# Nanobody variants against bacterial ketosteroid isomerase

Target, ketosteroid isomerase: MDKHTAILKKAYYAMNVRDVDTALSMMHPEVCWSNGTEGGYVQGVTNVRDYWAKQWSIIDPDVEPLQFTNEGNGKITVDVRQVIRDMHENVVSDDTLKHVFLMKDGLIASMEVHKHGN

Starting nanobody, numbered sequentially rather than by an antibody scheme: QVQLQESGGGLVQPGGSLRLSCAASGFTFSNYQDSWVRQAPGEGREWVSDIFPSGKMKFYADSVKGRFTIARDNVKNTLYLLMDSLKSDDTAVYYCARDDLPNPDRPGLEYDHWGQGTQVTVSS

Modelled complex:
């Protein structure tokens, strides 16, 4: 198991328990994070924190990593199961999708979301 | 003083089963990633399985997937590895290991705490 996969496993756990400080500590300060709600990207850890705060005020996602594929050159693809609940604990979606991470110097440099069929 | 202690190893025939246990003592909190790592004679360490504090996030090496099951009991502070369909290639010293969360700077297979190991021998 490589170093970057180990870091990503810890990052997923931190995000799922809402330990924002730990999750952000694993990112480059200028991380490029996919905006799954509006499209485009969120730039920098300060903006990712704000993005998550807004997202988690209206939905409650649980993202389970299923499979890690090291593509080489710092690129890791993660197959995930994402279960999204609303603020009343109703499941509003349950999907399989891909997260593509670029790792640099032991930190997350970018994350992109690819949906089924990509 | 913190300590991890494995037990449950032994000699077993191919196709047999074993349950390894790892008792953790002296730890005051349960926010750790736990792992099983094995080492055959003359070989490097091979990661076997991880489990995270909730008990829901679990991962397995391809060589053991479908045959081994990791579990943890946070009340007893005990980690388990249920090994089924054992093969001669599973012969190794099995270590439990525990890593602090958060600790993003550590390389893989470098854990904060290690057990002493328990021998598993699969022989006809």
């Amino acid at each position: 198991m490589d170093k970057h996969t180990a870091i990503l496993k810890k990052a997923y756990y931190a995000m799922n328990v809402r330990d924002v400080d730990t999750a952000l500590s694993m990112m480059h300060p200028e991380v490029c994070w996919s905006n799954g709600t509006e499209g485009g990207y969120v730039q920098g850890v300060t903006n990712v924190r704000d993005y998550w705060a807004k997202q988690w005020s209206i939905i409650d996602p649980d993202v389970e990593p299923l499979q890690f594929t090291n593509e080489g050159n710092g690129k890791i693809t993660v197959d995930v199961r994402q279960v999204i609940r609303d603020m009343h604990e109703n499941v509003v979606s349950d999907d399989t999708l891909k997260h593509v991470f670029l790792m640099k110097d032991g930190l997350i440099a970018s994350m992109e979301v690819h949906k089924h069929g990509n | 003083q913190v300590q991890l202690q494995e037990s449950g190893g032994g000699l077993v025939q191919p196709g047999g089963s074993l349950r390894l246990s790892c008792a953790a003592s002296g730890f005051t909190f349960s926010n750790y990633q736990d792992s099983w790592v094995r080492q055959a004679p003359g070989e490097g360490r091979e990661w076997v399985s991880d489990i995270f504090p909730s008990g829901k996030m679990k991962f397995y090496a391809d060589s053991v997937k479908g045959r081994f099951t990791i579990a943890r009991d946070n009340v007893k502070n005990t980690l388990y590895l249920l090994m089924d369909s054992l093969k001669s290639d599973d012969t190794a010293v099995y270590y439990c290991a525990r890593d602090d969360l958060p600790n993003p700077d550590r390389p893989g297979l470098e854990y904060d705490h290690w057990g002493q190991g328990t021998q598993v021998t699969v022989s006809s």

All structures and outcomes described here came from computation, and none was measured in an experiment.

## Round 1: F52H

Basically, F52H pushed predicted binding sharply downward. In the starting design, which was the first template, CDR2 residue Phe52 lay against the target's Lys9, Lys10 and Tyr13. The histidine variant could not be placed reliably on the target. A smaller, more polar ring probably suited this surface of lysine stems and a tyrosine ring less well.

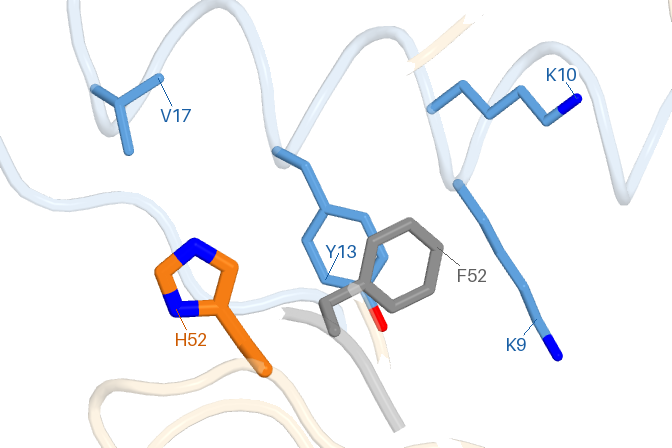
F52H is shown with the old side chain in gray, the new one in orange, and target residues Lys9, Lys10, Tyr13 and Val17 in blue. In every panel, a dashed line is a polar contact in that particular model; the description keeps to bonds found in a majority of the models.

## Round 2: D50T

The binder bearing D50T was predicted to underperform the template by a wide margin. Asp50, in CDR2, had formed a salt bridge with the target's Lys9, which neutral threonine could not reproduce. That loss may have mattered in this template, but the variant's binding mode was too uncertain to confirm it.

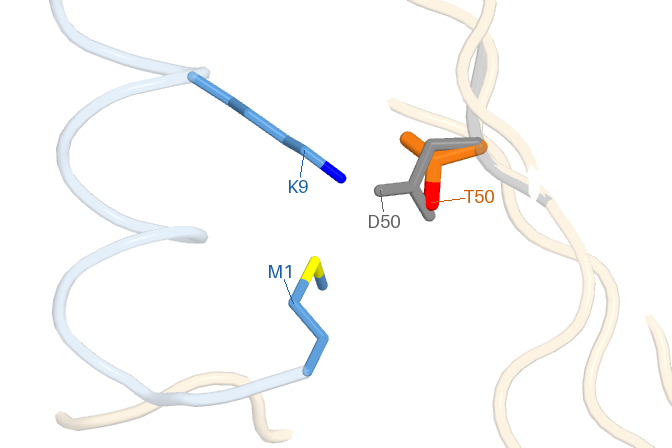
D50T is shown near target Met1 and Lys9, with the variant laid onto the earlier design's pose.

## Round 3: M57D

M57D was a large loss for predicted binding. Met57, also in CDR2, had rested against the target's Tyr13 and Pro65, and no dependable arrangement emerged with aspartate. A short, charged side chain was plausibly a poor match for these largely nonpolar rings.

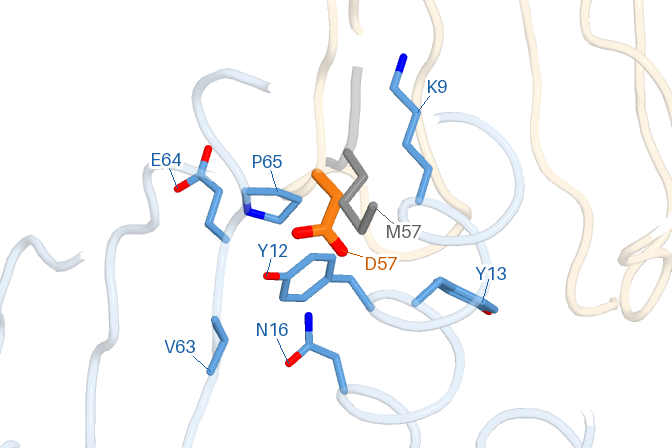
M57D is shown among target residues including Lys9, Tyr12, Tyr13 and Pro65.

## Round 4: M57V

What M57V produced was much weaker predicted binding, again without a trustworthy model of the complex. Valine kept the position hydrophobic, so that property alone appeared insufficient. Being short and branched, it may have lacked methionine's reach toward the target's Tyr13 and Pro65.

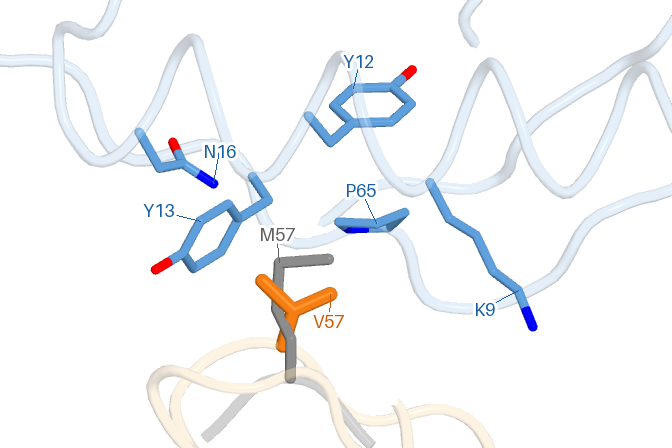
M57V is shown with target Lys9, Tyr12, Tyr13, Asn16 and Pro65.

## Round 5: F52V

F52V drove computed binding steeply downward. The variant had no well-defined placement, so its contacts could not be assessed. Valine is nonpolar, but it probably could not cover the target's Lys9, Lys10 and Tyr13 as the broad phenyl ring had.

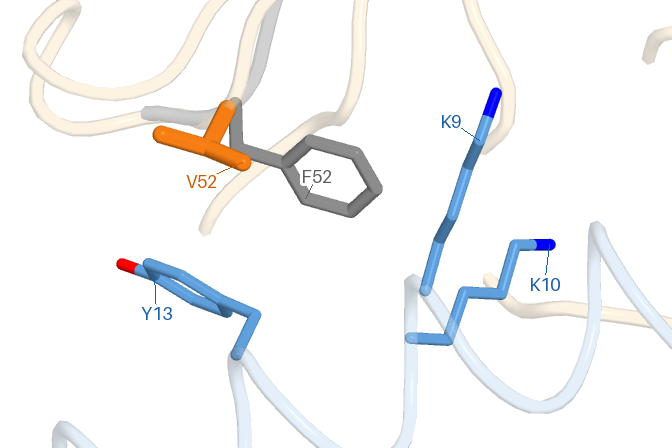
F52V is shown beside target Lys9, Lys10 and Tyr13, with the variant laid onto the earlier design's pose.

## Round 6: P102R

The binder bearing P102R outperformed the template in the predictions and replaced it. At this CDR3 position, proline and arginine alike only grazed the target's Thr22, so the contacts did not explain the gain. A less constrained backbone or a positive charge near the target's Asp19 may have helped.

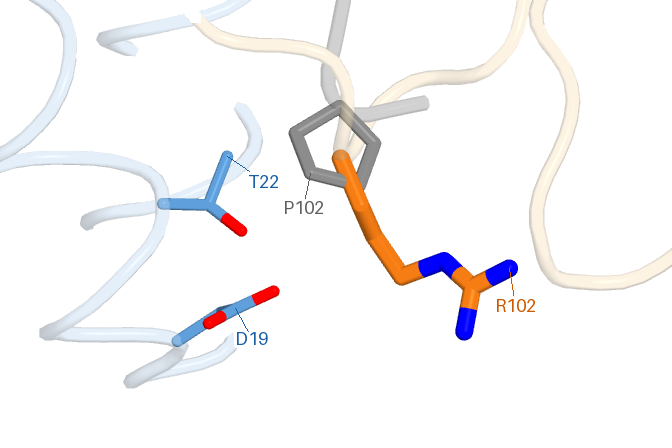
P102R is shown with target Asp19 and Thr22.

## Round 7: F52Q

F52Q was a heavy loss for modelled binding, and Phe52 stayed. With glutamine, the binder's position on the target was unresolved. As with histidine and valine, the likely problem was the removal of a large nonpolar face from the target's Lys9, Lys10 and Tyr13.

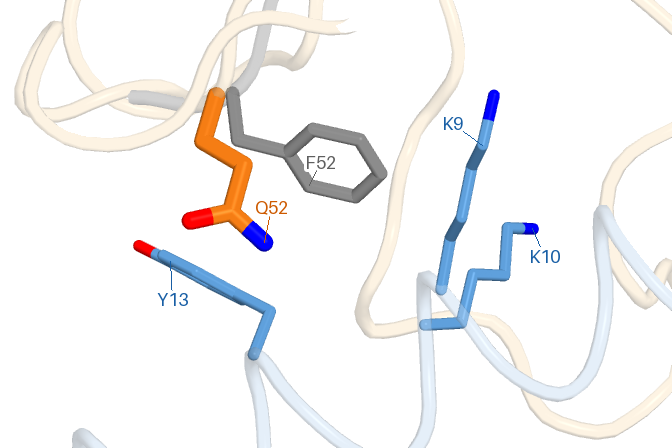
F52Q is shown with target Lys9, Lys10 and Tyr13.

## Round 8: L101Y

What L101Y produced was much tighter predicted binding, and the variant, which also carried Arg102, became the template. Leu101 in CDR3 had contacted the target's Lys10 and Tyr13. Tyrosine kept those contacts, extended to Ala14, Asp19 and Thr22, and formed a hydrogen bond with Asp19. Its ring probably filled the space better while delivering a hydroxyl to an acidic partner.

Nearby, the binder's Asn103 gained a backbone hydrogen bond with target Lys10, and its Pro104 settled against target Met26, as it had in the starting design.

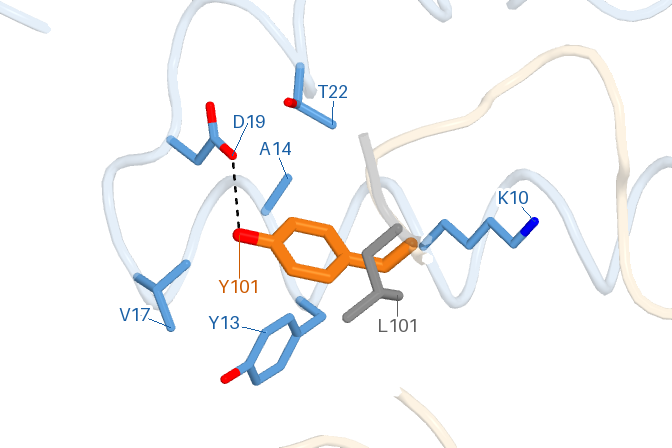
L101Y is shown with target Lys10, Tyr13, Ala14, Val17, Asp19 and Thr22.

## Round 9: D50I

Basically, D50I moved predicted binding nowhere, and Asp50 was retained. Isoleucine gave up the salt bridge to target Lys9 and made no lasting contact of its own. The binder's Ser54 gained packing and a backbone hydrogen bond with target Tyr13, and its Pro107 gained a backbone hydrogen bond with target Lys10. Meanwhile, the binder lost Tyr101's packing against Asp19, Asn103's bond to Lys10 and Pro104's contact with Met26.

These shifts may have balanced out. The salt bridge appeared dispensable here, but since D50T was made on an earlier template, the contrast could reflect either the side chain or the background.

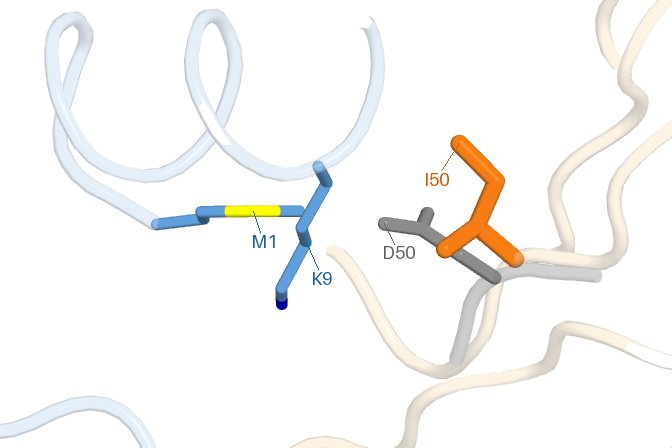
D50I is shown with target Met1 and Lys9.

## Round 10: S54N

The binder bearing S54N was computed to outperform the template and was carried forward. Ser54 in CDR2 had only brushed the target's Tyr13, whereas asparagine lay against it and made a backbone hydrogen bond with it. The larger side chain may have helped seat the loop on this tyrosine.

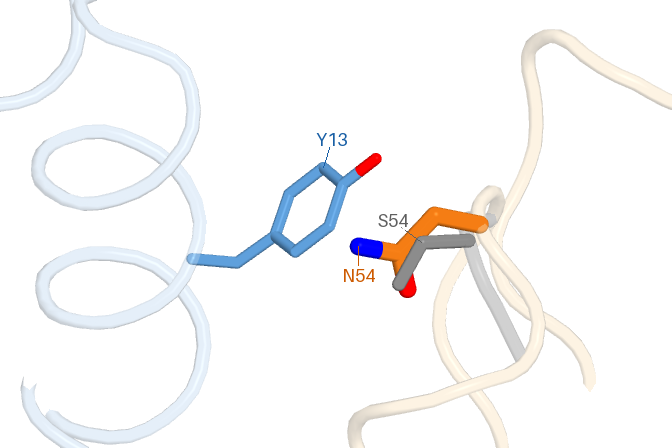
S54N is shown with target Tyr13.

## Round 11: P107Y

P107Y was binding-neutral in the predictions and was not adopted. Both proline and tyrosine at this CDR3 position made only glancing contact with the target's Lys3. The added ring apparently found little to engage.

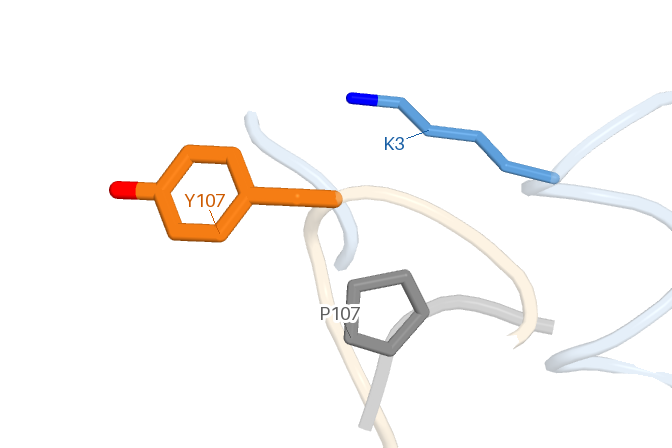
P107Y is shown near target Lys3, with the old binder laid onto the new pose.

## Round 12: P107A

What P107A produced was essentially unaltered predicted binding, so Pro107 remained. Alanine sat more firmly against the target's Lys3 than proline had, and the binder's Asp100 gained a backbone hydrogen bond with target Lys10. The added contacts brought no clear benefit, suggesting a tolerant position at the edge of the interface.

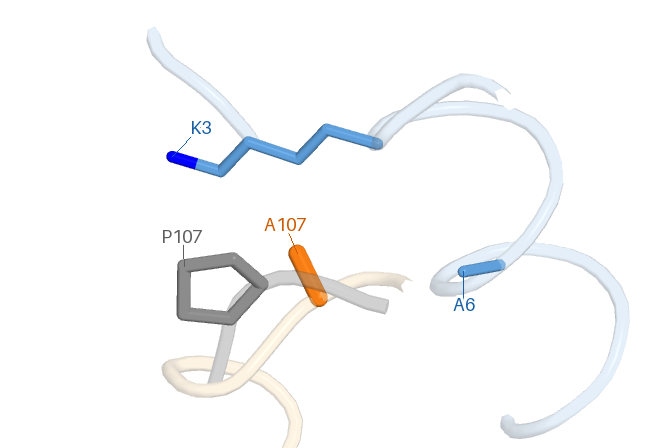
P107A is shown with target Lys3 and Ala6.

## Round 13: M57W

M57W pushed modelled binding neither up nor down, and the template stood. Met57 by then contacted the target's Lys9, Tyr12, Tyr13 and Pro65. Tryptophan kept all but Lys9 and added Asn16 and Glu64. The binder's Lys56 also gained a salt bridge to target Glu64, and its Pro107 met target Ile7. However, binder Phe52 lost its contact with Lys10, and binder Asn54 its backbone hydrogen bond with Tyr13.

Unlike aspartate and valine, tryptophan seemed large and nonpolar enough to span the patch, though perhaps at a cost to its neighbours.

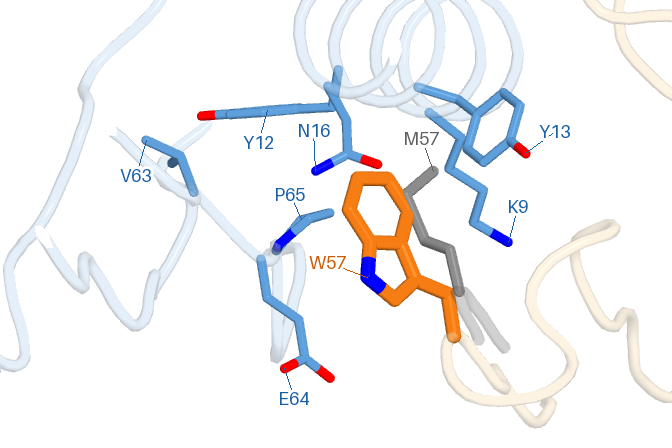
M57W is shown among target residues including Tyr12, Tyr13, Asn16, Glu64 and Pro65.

## Round 14: L109V

The binder bearing L109V was predicted to perform like the template, which was kept. Neither leucine nor valine at this CDR3 position stayed in contact with the target, which probably explained the indifference to a shorter side chain.

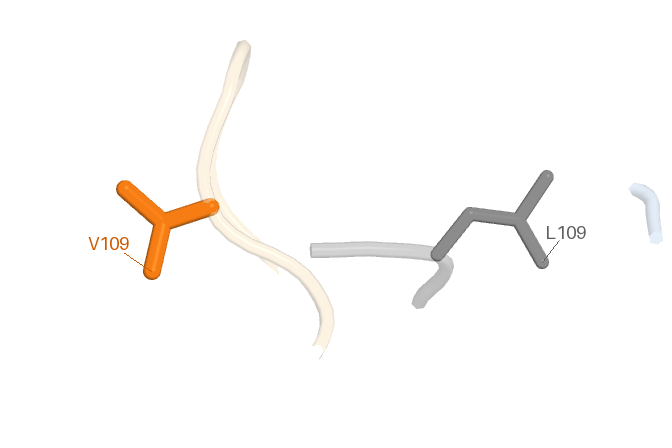
L109V is shown with the old binder laid onto the new pose and no target residue close enough to draw.

## Round 15: N54D

N54D was neutral for computed binding, and Asn54 stayed. Aspartate preserved both the packing and the backbone hydrogen bond with the target's Tyr13. The two side chains are similar in shape, which appeared to matter more here than charge.

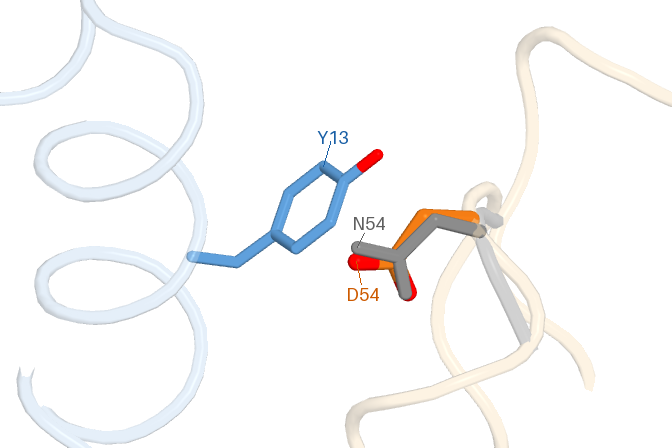
N54D is shown with target Tyr13.

## Round 16: R102F

What R102F produced was weaker predicted binding, so Arg102 was retained. In this template, arginine rested against the target's Thr22, while phenylalanine only skimmed Asp19 and Thr22. The binder also lost Tyr101's packing against target Asp19 and Pro104's contact with target Met26. A rigid, uncharged ring may have suited this polar spot less well and unsettled the surrounding loop.

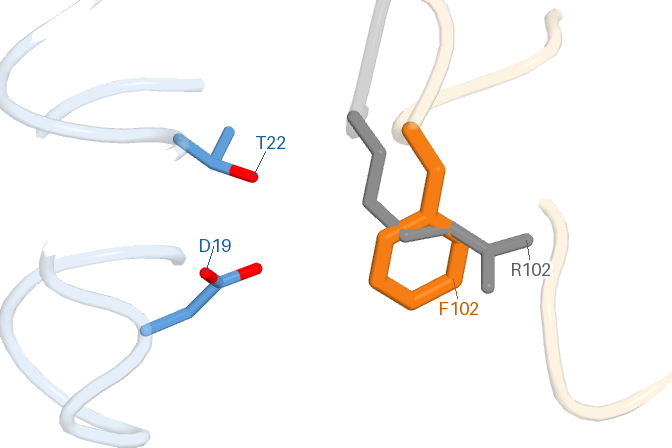
R102F is shown with target Asp19 and Thr22.

## The best design and what the target favored

The best design combined S54N, L101Y and P102R. Its predicted binding was far better than that of the starting design, and its interface was modelled with confidence.

Final sequence: QVQLQESGGGLVQPGGSLRLSCAASGFTFSNYQDSWVRQAPGEGREWVSDIFPNGKMKFYADSVKGRFTIARDNVKNTLYLLMDSLKSDDTAVYYCARDDYRNPDRPGLEYDHWGQGTQVTVSS

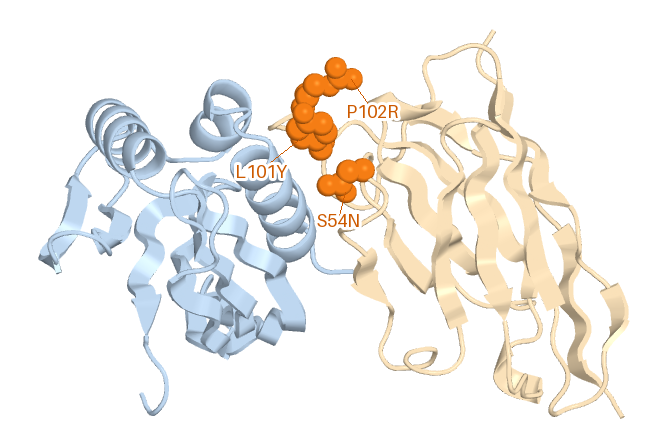
The whole final complex is shown with the target in pale blue, the binder in pale orange, and the side chains that differ from the start as orange spheres.

The predictions favored a binder that covered the target's helical residues Lys9, Lys10 and Tyr13 with CDR2 and CDR3. The clearest preferences in the binder were phenylalanine at 52, a long or large nonpolar side chain at 57, and tyrosine at 101, reaching target Asp19. Arginine did best at 102, and either asparagine or aspartate served at 54. Positions 107 and 109 tolerated the substitutions tried without benefiting.

The binder's Asp50 and Asp99 paired with target Lys9 and Lys10, respectively, although isoleucine could replace Asp50 in a later template. Asp99 was never varied, so its importance remained untested. The same held for binder residues Trp47, Pro53, Phe59, Lys65 and Pro104, which all contacted the target in the final model.

Overall, the predictions favored keeping broad nonpolar cover around target Tyr13 and polar partners near target Asp19. In the binder, they argued against smaller or more polar residues at 52, short side chains at 57, phenylalanine at 102 and, at least in the starting background, threonine at 50.